Engineer: The target is a JAB1/MPN/MOV34 metalloenzyme domain-containing protein from unclassified Chloroflexota: MSPDSVQISQTAMRIMERQVREAAPLEACGLVGGPPGRGQLVLPVENAAASPTRFRMAPQGQLDALFSLERRGLELVAIYHSHPAGPVMPSATDLEEAAYPEAAYLIWAPDATGWSCRAFALREGQFQLVPLEVVG

The starting binder is a nanobody: QVQLQESGGGLVQAGGSLRLSCAASGSTSSIFFMGWYRQAPGKEREFVAGIFGNGIIFYADSVKGRFTISRDNDTVYLQMNSLKPEDTAVYYCAALLFGRLRRGPLKLYWGQGTQVTVSS

Predicted complex (target, then binder):
Amino acid sequence: MSPDSVQISQTAMRIMERQVREAAPLEACGLVGGPPGRGQLVLPVENAAASPTRFRMAPQGQLDALFSLERRGLELVAIYHSHPAGPVMPSATDLEEAAYPEAAYLIWAPDATGWSCRAFALREGQFQLVPLEVVG
Amino acid sequence: QVQLQESGGGLVQAGGSLRLSCAASGSTSSIFFMGWYRQAPGKEREFVAGIFGNGIIFYADSVKGRFTISRDNDTVYLQMNSLKPEDTAVYYCAALLFGRLRRGPLKLYWGQGTQVTVSS
Repeated sequence: MSPDSVQISQTAMRIMERQVREAAPLEACGLVGGPPGRGQLVLPVENAAASPTRFRMAPQGQLDALFSLERRGLELVAIYHSHPAGPVMPSATDLEEAAYPEAAYLIWAPDATGWSCRAFALREGQFQLVPLEVVG
Repeated sequence: QVQLQESGGGLVQAGGSLRLSCAASGSTSSIFFMGWYRQAPGKEREFVAGIFGNGIIFYADSVKGRFTISRDNDTVYLQMNSLKPEDTAVYYCAALLFGRLRRGPLKLYWGQGTQVTVSS
């Protein structure tokens, strides 16, 4: 079941923002885990594409992060990546390569003062914008 | 709630081939990743190859070009060609699932393993 909304802790939001900012102009990516429905743990993953317009989580890093969530008894709450040249919207490639149908997808893109983030859910083969609540 | 059964292991000479199978049964609709790991005596279990539900495939560098993973429904295959003595290990099938009611913790299931022995 894809989510109707997603909660992400303020700390997790700051960790992701730092990673995407420091990786620019290349796309950055990773996973967010936590208790059900609440993203608290950010697991950055190397972008094996090394590209400003595409991401591909390095396979071993991606699997290590997934197994880490499993060992900790955590939910996979969200997948994130960045669009350093914008927009803060998923691309057609993002849709084609979506591998996690029950997680939220977080897209980061720069704005006038820093970076902004939007959340999406995969429903019937399409990404739909969902509320992102920053908590804590 | 998911059971994984491997088959196809055995003894083969270097340069030979084997095909492993892993059949998943039970509540399999939540599986979003299936893959193969291996463990040689005295070593940690290591990733070999995997396939996500959307068909994306990954291989460890040590097996690229020699091993091929494929899927047919809830069964995953590992075709192992040009086998080397260092491929000798117990091969385990793994499956990752979203948790109960498609929310909650990830669940990881392992098969019992199948021995692959490659002689010089």

How does it sit?

Analyst: All structures and binding effects here come from computation rather than measurement. Numbering is sequential along each chain, not by an antibody scheme.

The nanobody covers a hydrophobic helix face, with Phe33 and Phe47 on target Leu63, Tyr37 and Trp110 on target Phe67, and Leu96 on target Leu66 and Phe67. Its Phe32, Phe52 and Phe98 meet the target loop around Tyr100, while the tip of CDR3 runs beside the target strand at Glu75 and Leu76. This design is our first baseline.

Engineer: What do the replacements L96E and F98P do in CDR3?

Analyst: They give a large predicted loss, with no reliable pose. Glutamate puts a charge where leucine covered the target helix, and proline removes the ring lying against target Tyr100, Pro101 and Glu102. Either could be responsible.

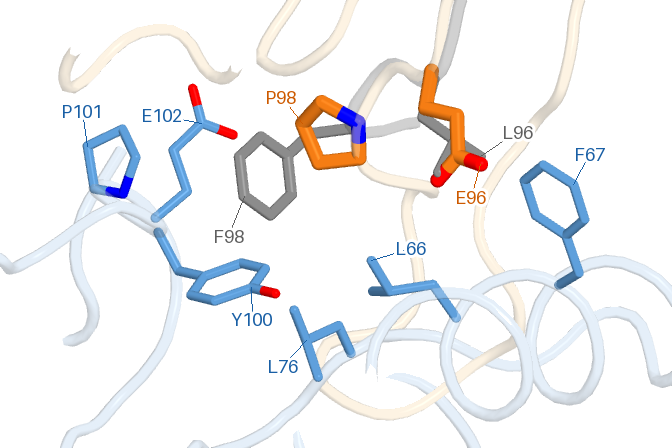
L96E and F98P laid onto the earlier pose near target Leu66, Phe67 and Tyr100, with old side chains gray, new ones orange and target residues blue. Throughout, dashed lines are the polar contacts of just the one model drawn; a bond that most other predictions lack is treated as absent in the text.

Engineer: And F52Q in CDR2?

Analyst: That candidate is predicted to bind far more weakly. The phenylalanine rested against target Leu66, Ala99 and Tyr100, and with glutamine the placement becomes uncertain. A polar amide probably cannot supply the same hydrophobic cover.

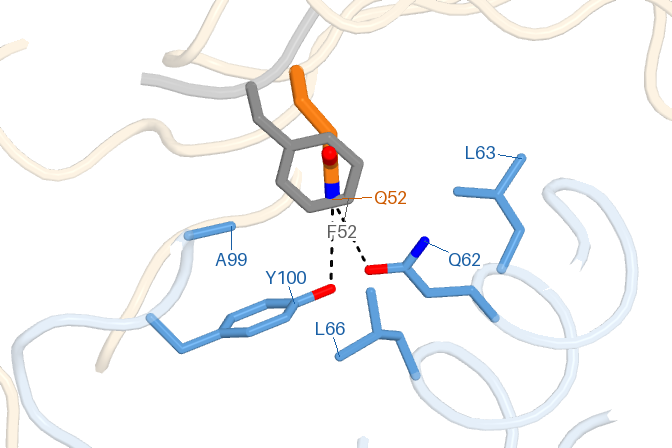
F52Q with target Gln62, Leu63, Leu66, Ala99 and Tyr100.

Engineer: How about N54S with L96A?

Analyst: It comes out far behind in the prediction, without a dependable pose. In CDR2, Asn54 hydrogen-bonded to the backbone of target Glu97 and Ala98. Serine may fall short of that backbone, and alanine may leave a gap over the target helix, but their effects are not separated.

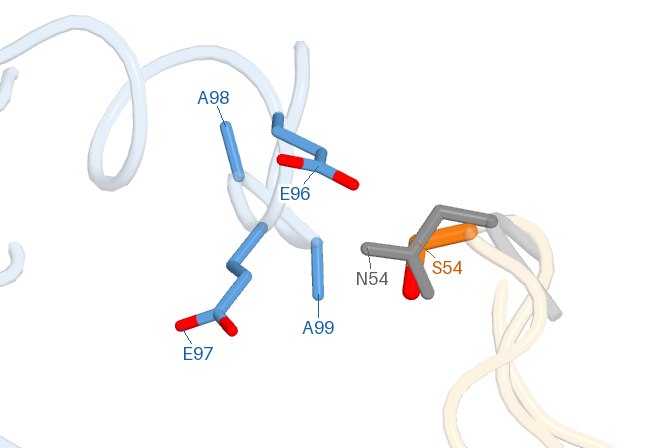
N54S laid onto the earlier pose, beside target Glu97, Ala98 and Ala99.

Engineer: What about I56V in CDR2 with P105R in CDR3?

Analyst: The pair brings a predicted gain. Isoleucine lay against target Glu97, whereas valine meets target Pro59. Arginine only grazes target Glu75, where proline rested on target Gly73 and Leu74. Nearby, binder Gly104 gains a backbone hydrogen bond to target Leu76, while binder Leu106 loses one to target Leu74. Removing proline may let the loop resettle, though neither replacement can take the credit alone. Both enter the baseline.

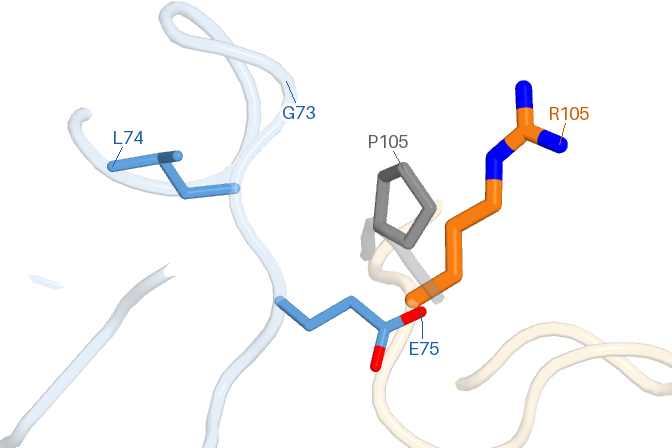
P105R with target Gly73, Leu74 and Glu75.

Engineer: From there, how do R103F and L108A fare in CDR3?

Analyst: They give a predicted loss. Binder Arg103 lay against target Glu102, while phenylalanine merely brushes target Glu75. Alanine keeps leucine's contacts with target Phe67 and Glu70, and its backbone hydrogen-bonds to the latter. Less nonpolar bulk, or a lost positive charge near glutamates, might outweigh that bond.

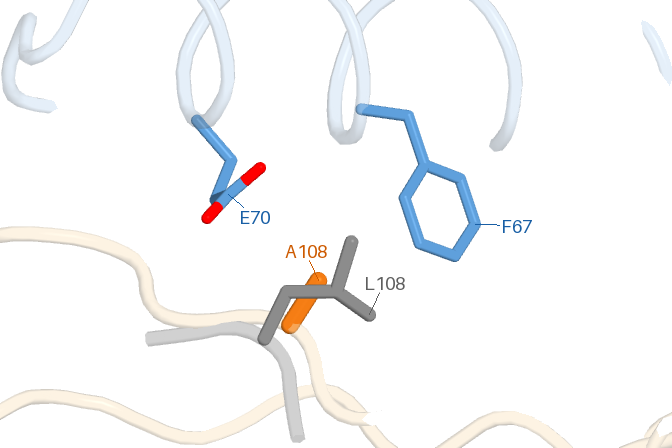
L108A with target Phe67 and Glu70.

Engineer: What does G53R do in CDR2?

Analyst: It is predicted to bind more weakly. Neither glycine nor arginine holds a steady target contact. Elsewhere, binder Phe58 gains target Gln62 and binder Arg103 leaves target Glu102, so the effect may be indirect.

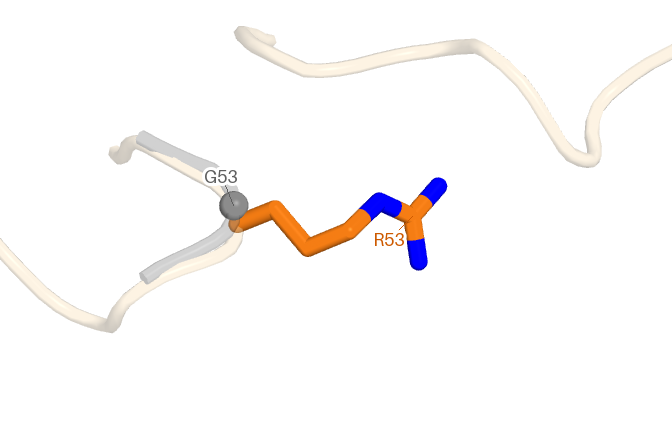
G53R, with the old binder laid onto the new pose and no target residue close enough to draw.

Engineer: And F33M in CDR1 together with F52L?

Analyst: The predicted loss is large, and no trustworthy pose emerges. In the baseline, binder Phe33 covers target Leu63, and binder Phe52 now sits on target Pro59, Gln62 and Leu63. Both replacements stay hydrophobic, which suggests that ring shape matters at one or both sites.

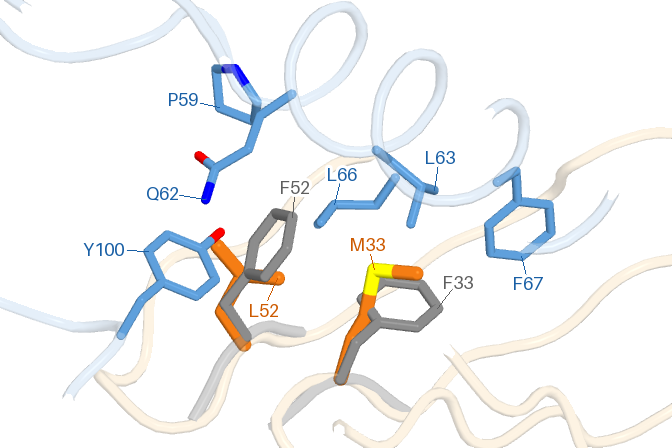
F52L and F33M laid onto the earlier pose, near target Pro59, Gln62 and Leu63.

Engineer: What happens with L96I?

Analyst: It comes out behind in the prediction. Isoleucine still reaches target Leu66 and Phe67, but binder Leu106 loses target Glu70, even as binder Phe32 gains target Ala99. Branching closer to the backbone probably fits this helix face less well.

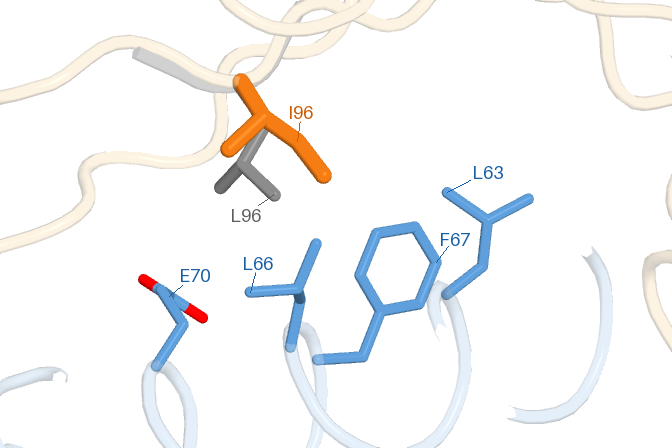
L96I with target Leu63, Leu66, Phe67 and Glu70.

Engineer: Suppose G53R is combined with R103P?

Analyst: That candidate is predicted to bind more tightly. Binder Arg53 still has no lasting contact, proline meets target Glu102 as arginine did, and binder Phe32 loses target Tyr100. Since G53R alone fell behind the same baseline, proline appears to make the difference, perhaps by stiffening CDR3. Both replacements are carried forward.

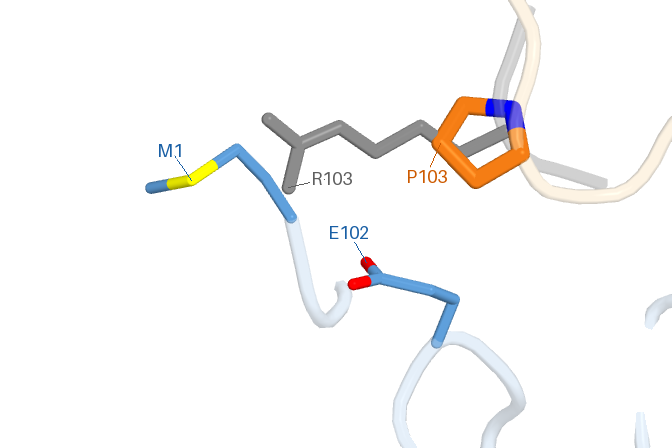
R103P with target Met1 and Glu102.

Engineer: How does F52A with L96K compare?

Analyst: It falls far behind in the prediction, and its placement is unresolved. Alanine removes the ring from target Pro59 and Gln62, while lysine brings a charge to target Leu66 and Phe67. Both plausibly undermine the hydrophobic core.

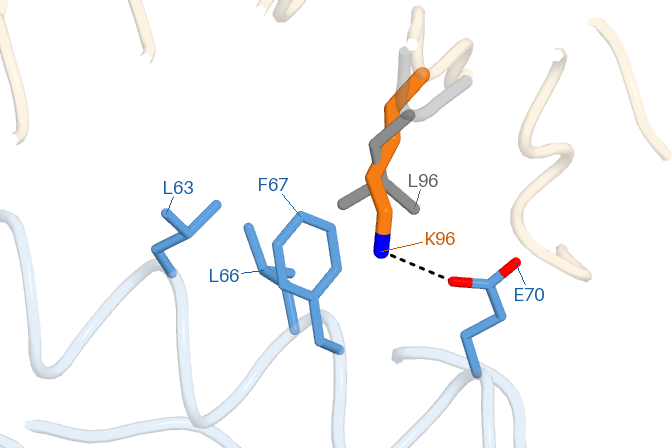
L96K with target Leu63, Leu66, Phe67 and Glu70.

Engineer: What about F33M with K107H in CDR3?

Analyst: Much weaker binding is predicted. Methionine retains the contact with target Leu63, and histidine, like lysine, skims target Glu70. However, binder Phe52 and Val56 both lose target Pro59. CDR2 may be less well seated, though either replacement could cause that.

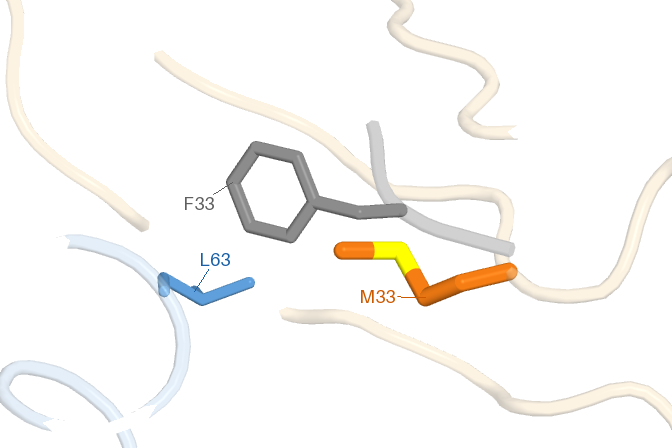
F33M with target Leu63.

Engineer: And F98L?

Analyst: It comes out ahead in the prediction and joins the baseline. Leucine keeps the ring's current partners, target Leu76 and Tyr100. Binder Phe32 regains target Tyr100, binder Pro103 reaches target Met1, and the backbone of binder Leu108 hydrogen-bonds to target Glu70. A smaller hydrophobic side chain may let its neighbours settle closer.

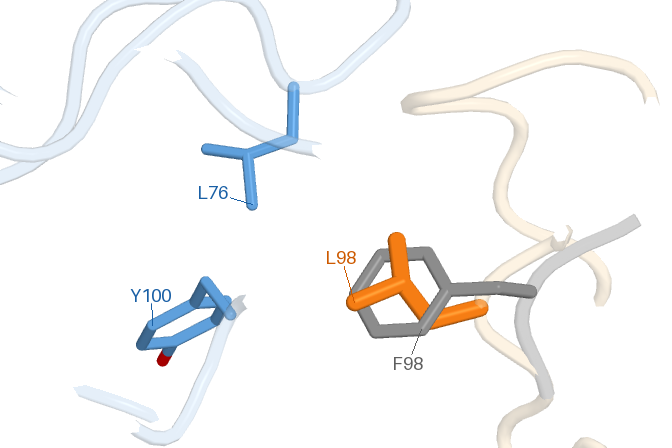
F98L with target Leu76 and Tyr100.

Engineer: What does K107N do?

Analyst: It produces a large predicted loss. Lysine only brushed target Glu70, and asparagine has no stable contact. Binder Leu98 loses target Leu76, and the new contacts of binder Pro103 and Leu108 disappear. Lysine may support the loop's shape or attract the acidic surface from a distance.

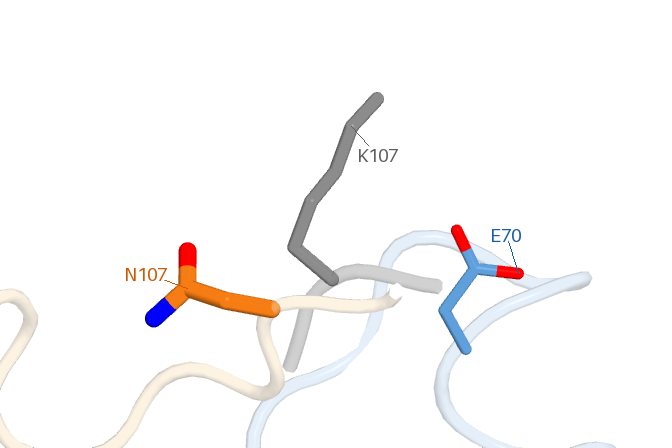
K107N with target Glu70.

Engineer: And N54D alongside K107N?

Analyst: This too is predicted to bind far more weakly, now without a credible pose. In the baseline, binder Asn54 only grazes target Ala99. Aspartate might be repelled by that acidic target loop, but K107N already gives a large loss alone, so aspartate's share is unclear.

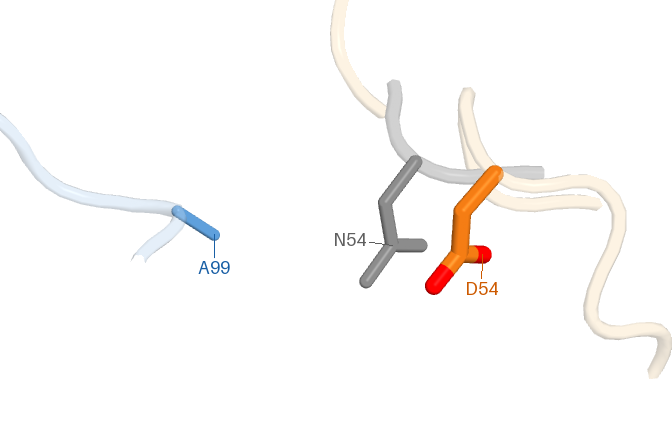
N54D with target Ala99.

Engineer: How does L97A fare in CDR3?

Analyst: The prediction puts it far behind. Neither side chain steadily touches the target, yet binder Phe52 and Val56 lose target Pro59, and binder Phe58 loses target Leu63. Leucine may brace the nanobody's own loops, since direct contacts do not explain the result.

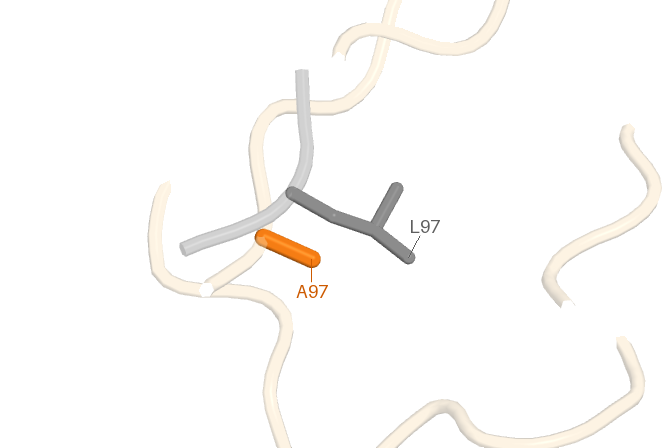
L97A, with no target residue close enough to draw.

Engineer: What about F33W with F58Q in CDR2?

Analyst: There is a large predicted loss, and the pose moves. Tryptophan stays on target Leu63. Binder Phe58 covered target Pro59, Gln60 and Leu63, whereas glutamine keeps only the proline and hydrogen-bonds to target Gln62. Tryptophan's bulk or the missing ring may displace the binder, and the new bond apparently does not compensate.

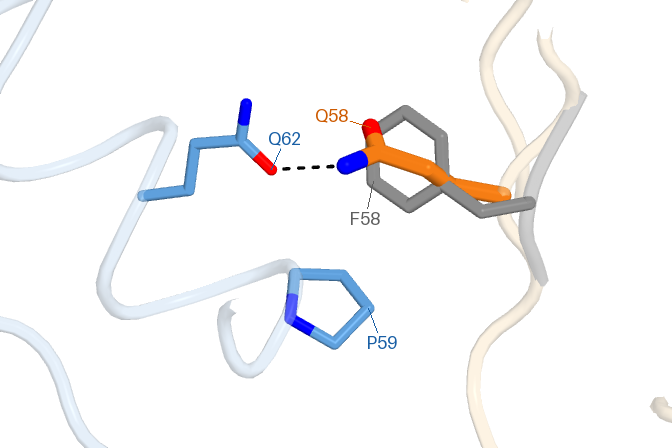
F58Q near target Pro59 and Gln62, with the old binder laid onto the new pose.

Engineer: And V56A with L101R in CDR3?

Analyst: The pair is predicted to bind much more weakly. Alanine gives up valine's contact with target Pro59, and arginine loses leucine's light touch on target Met1. Binder Leu98 also leaves target Leu76 and Tyr100. Packing seems to loosen in both loops, with neither replacement singled out.

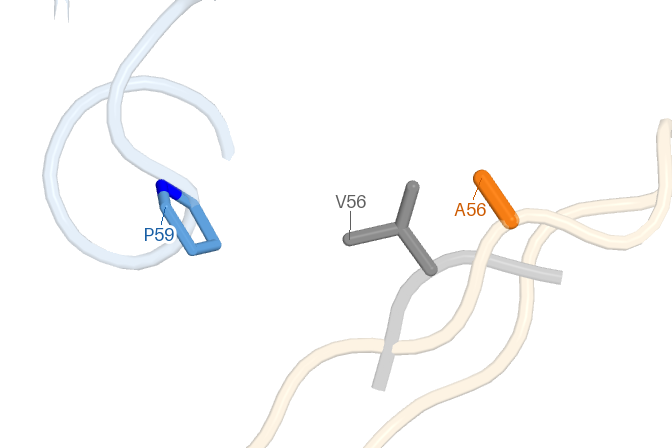
V56A with target Pro59.

Engineer: Which design is best overall?

Analyst: The baseline carrying G53R, I56V, F98L, R103P and P105R, which has a confidently modelled interface and is predicted to bind far more tightly than the start: QVQLQESGGGLVQAGGSLRLSCAASGSTSSIFFMGWYRQAPGKEREFVAGIFRNGVIFYADSVKGRFTISRDNDTVYLQMNSLKPEDTAVYYCAALLLGRLRPGRLKLYWGQGTQVTVSS

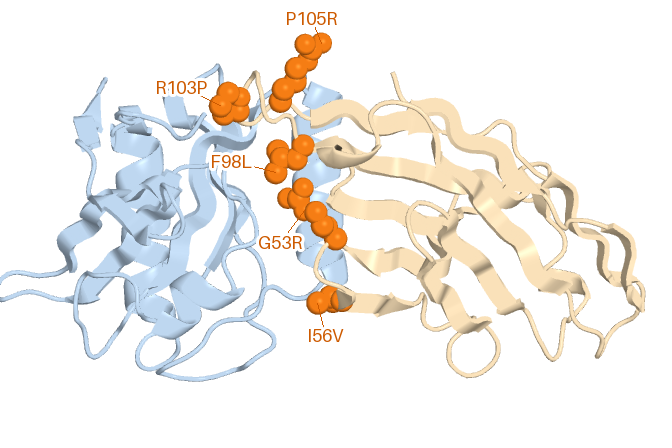
The final complex, with the target pale blue, the binder pale orange and side chains that differ from the start as orange spheres.

Engineer: So what does this target want from a binder?

Analyst: The predictions favor well-fitted hydrophobic cover over the target helix from Pro59 to Glu70. On the binder, that means aromatic rings at Phe33, Phe52 and Phe58, with Val56 alongside and leucine preferred to isoleucine at 96. Binder Phe32, Tyr37, Phe47, Leu106 and Leu108 complete that surface. In CDR3, they favor Leu98 against target Leu76 and Tyr100, Pro103 by target Glu102, and a backbone hydrogen bond from Gly104 to the target strand. Several of these preferences rest on paired replacements or modelled contacts alone.

They disfavor charged, polar or very small side chains at binder positions 52 and 96. They also favor keeping binder Leu97 and Lys107, which hardly meet the target, yet where single replacements bring large predicted losses.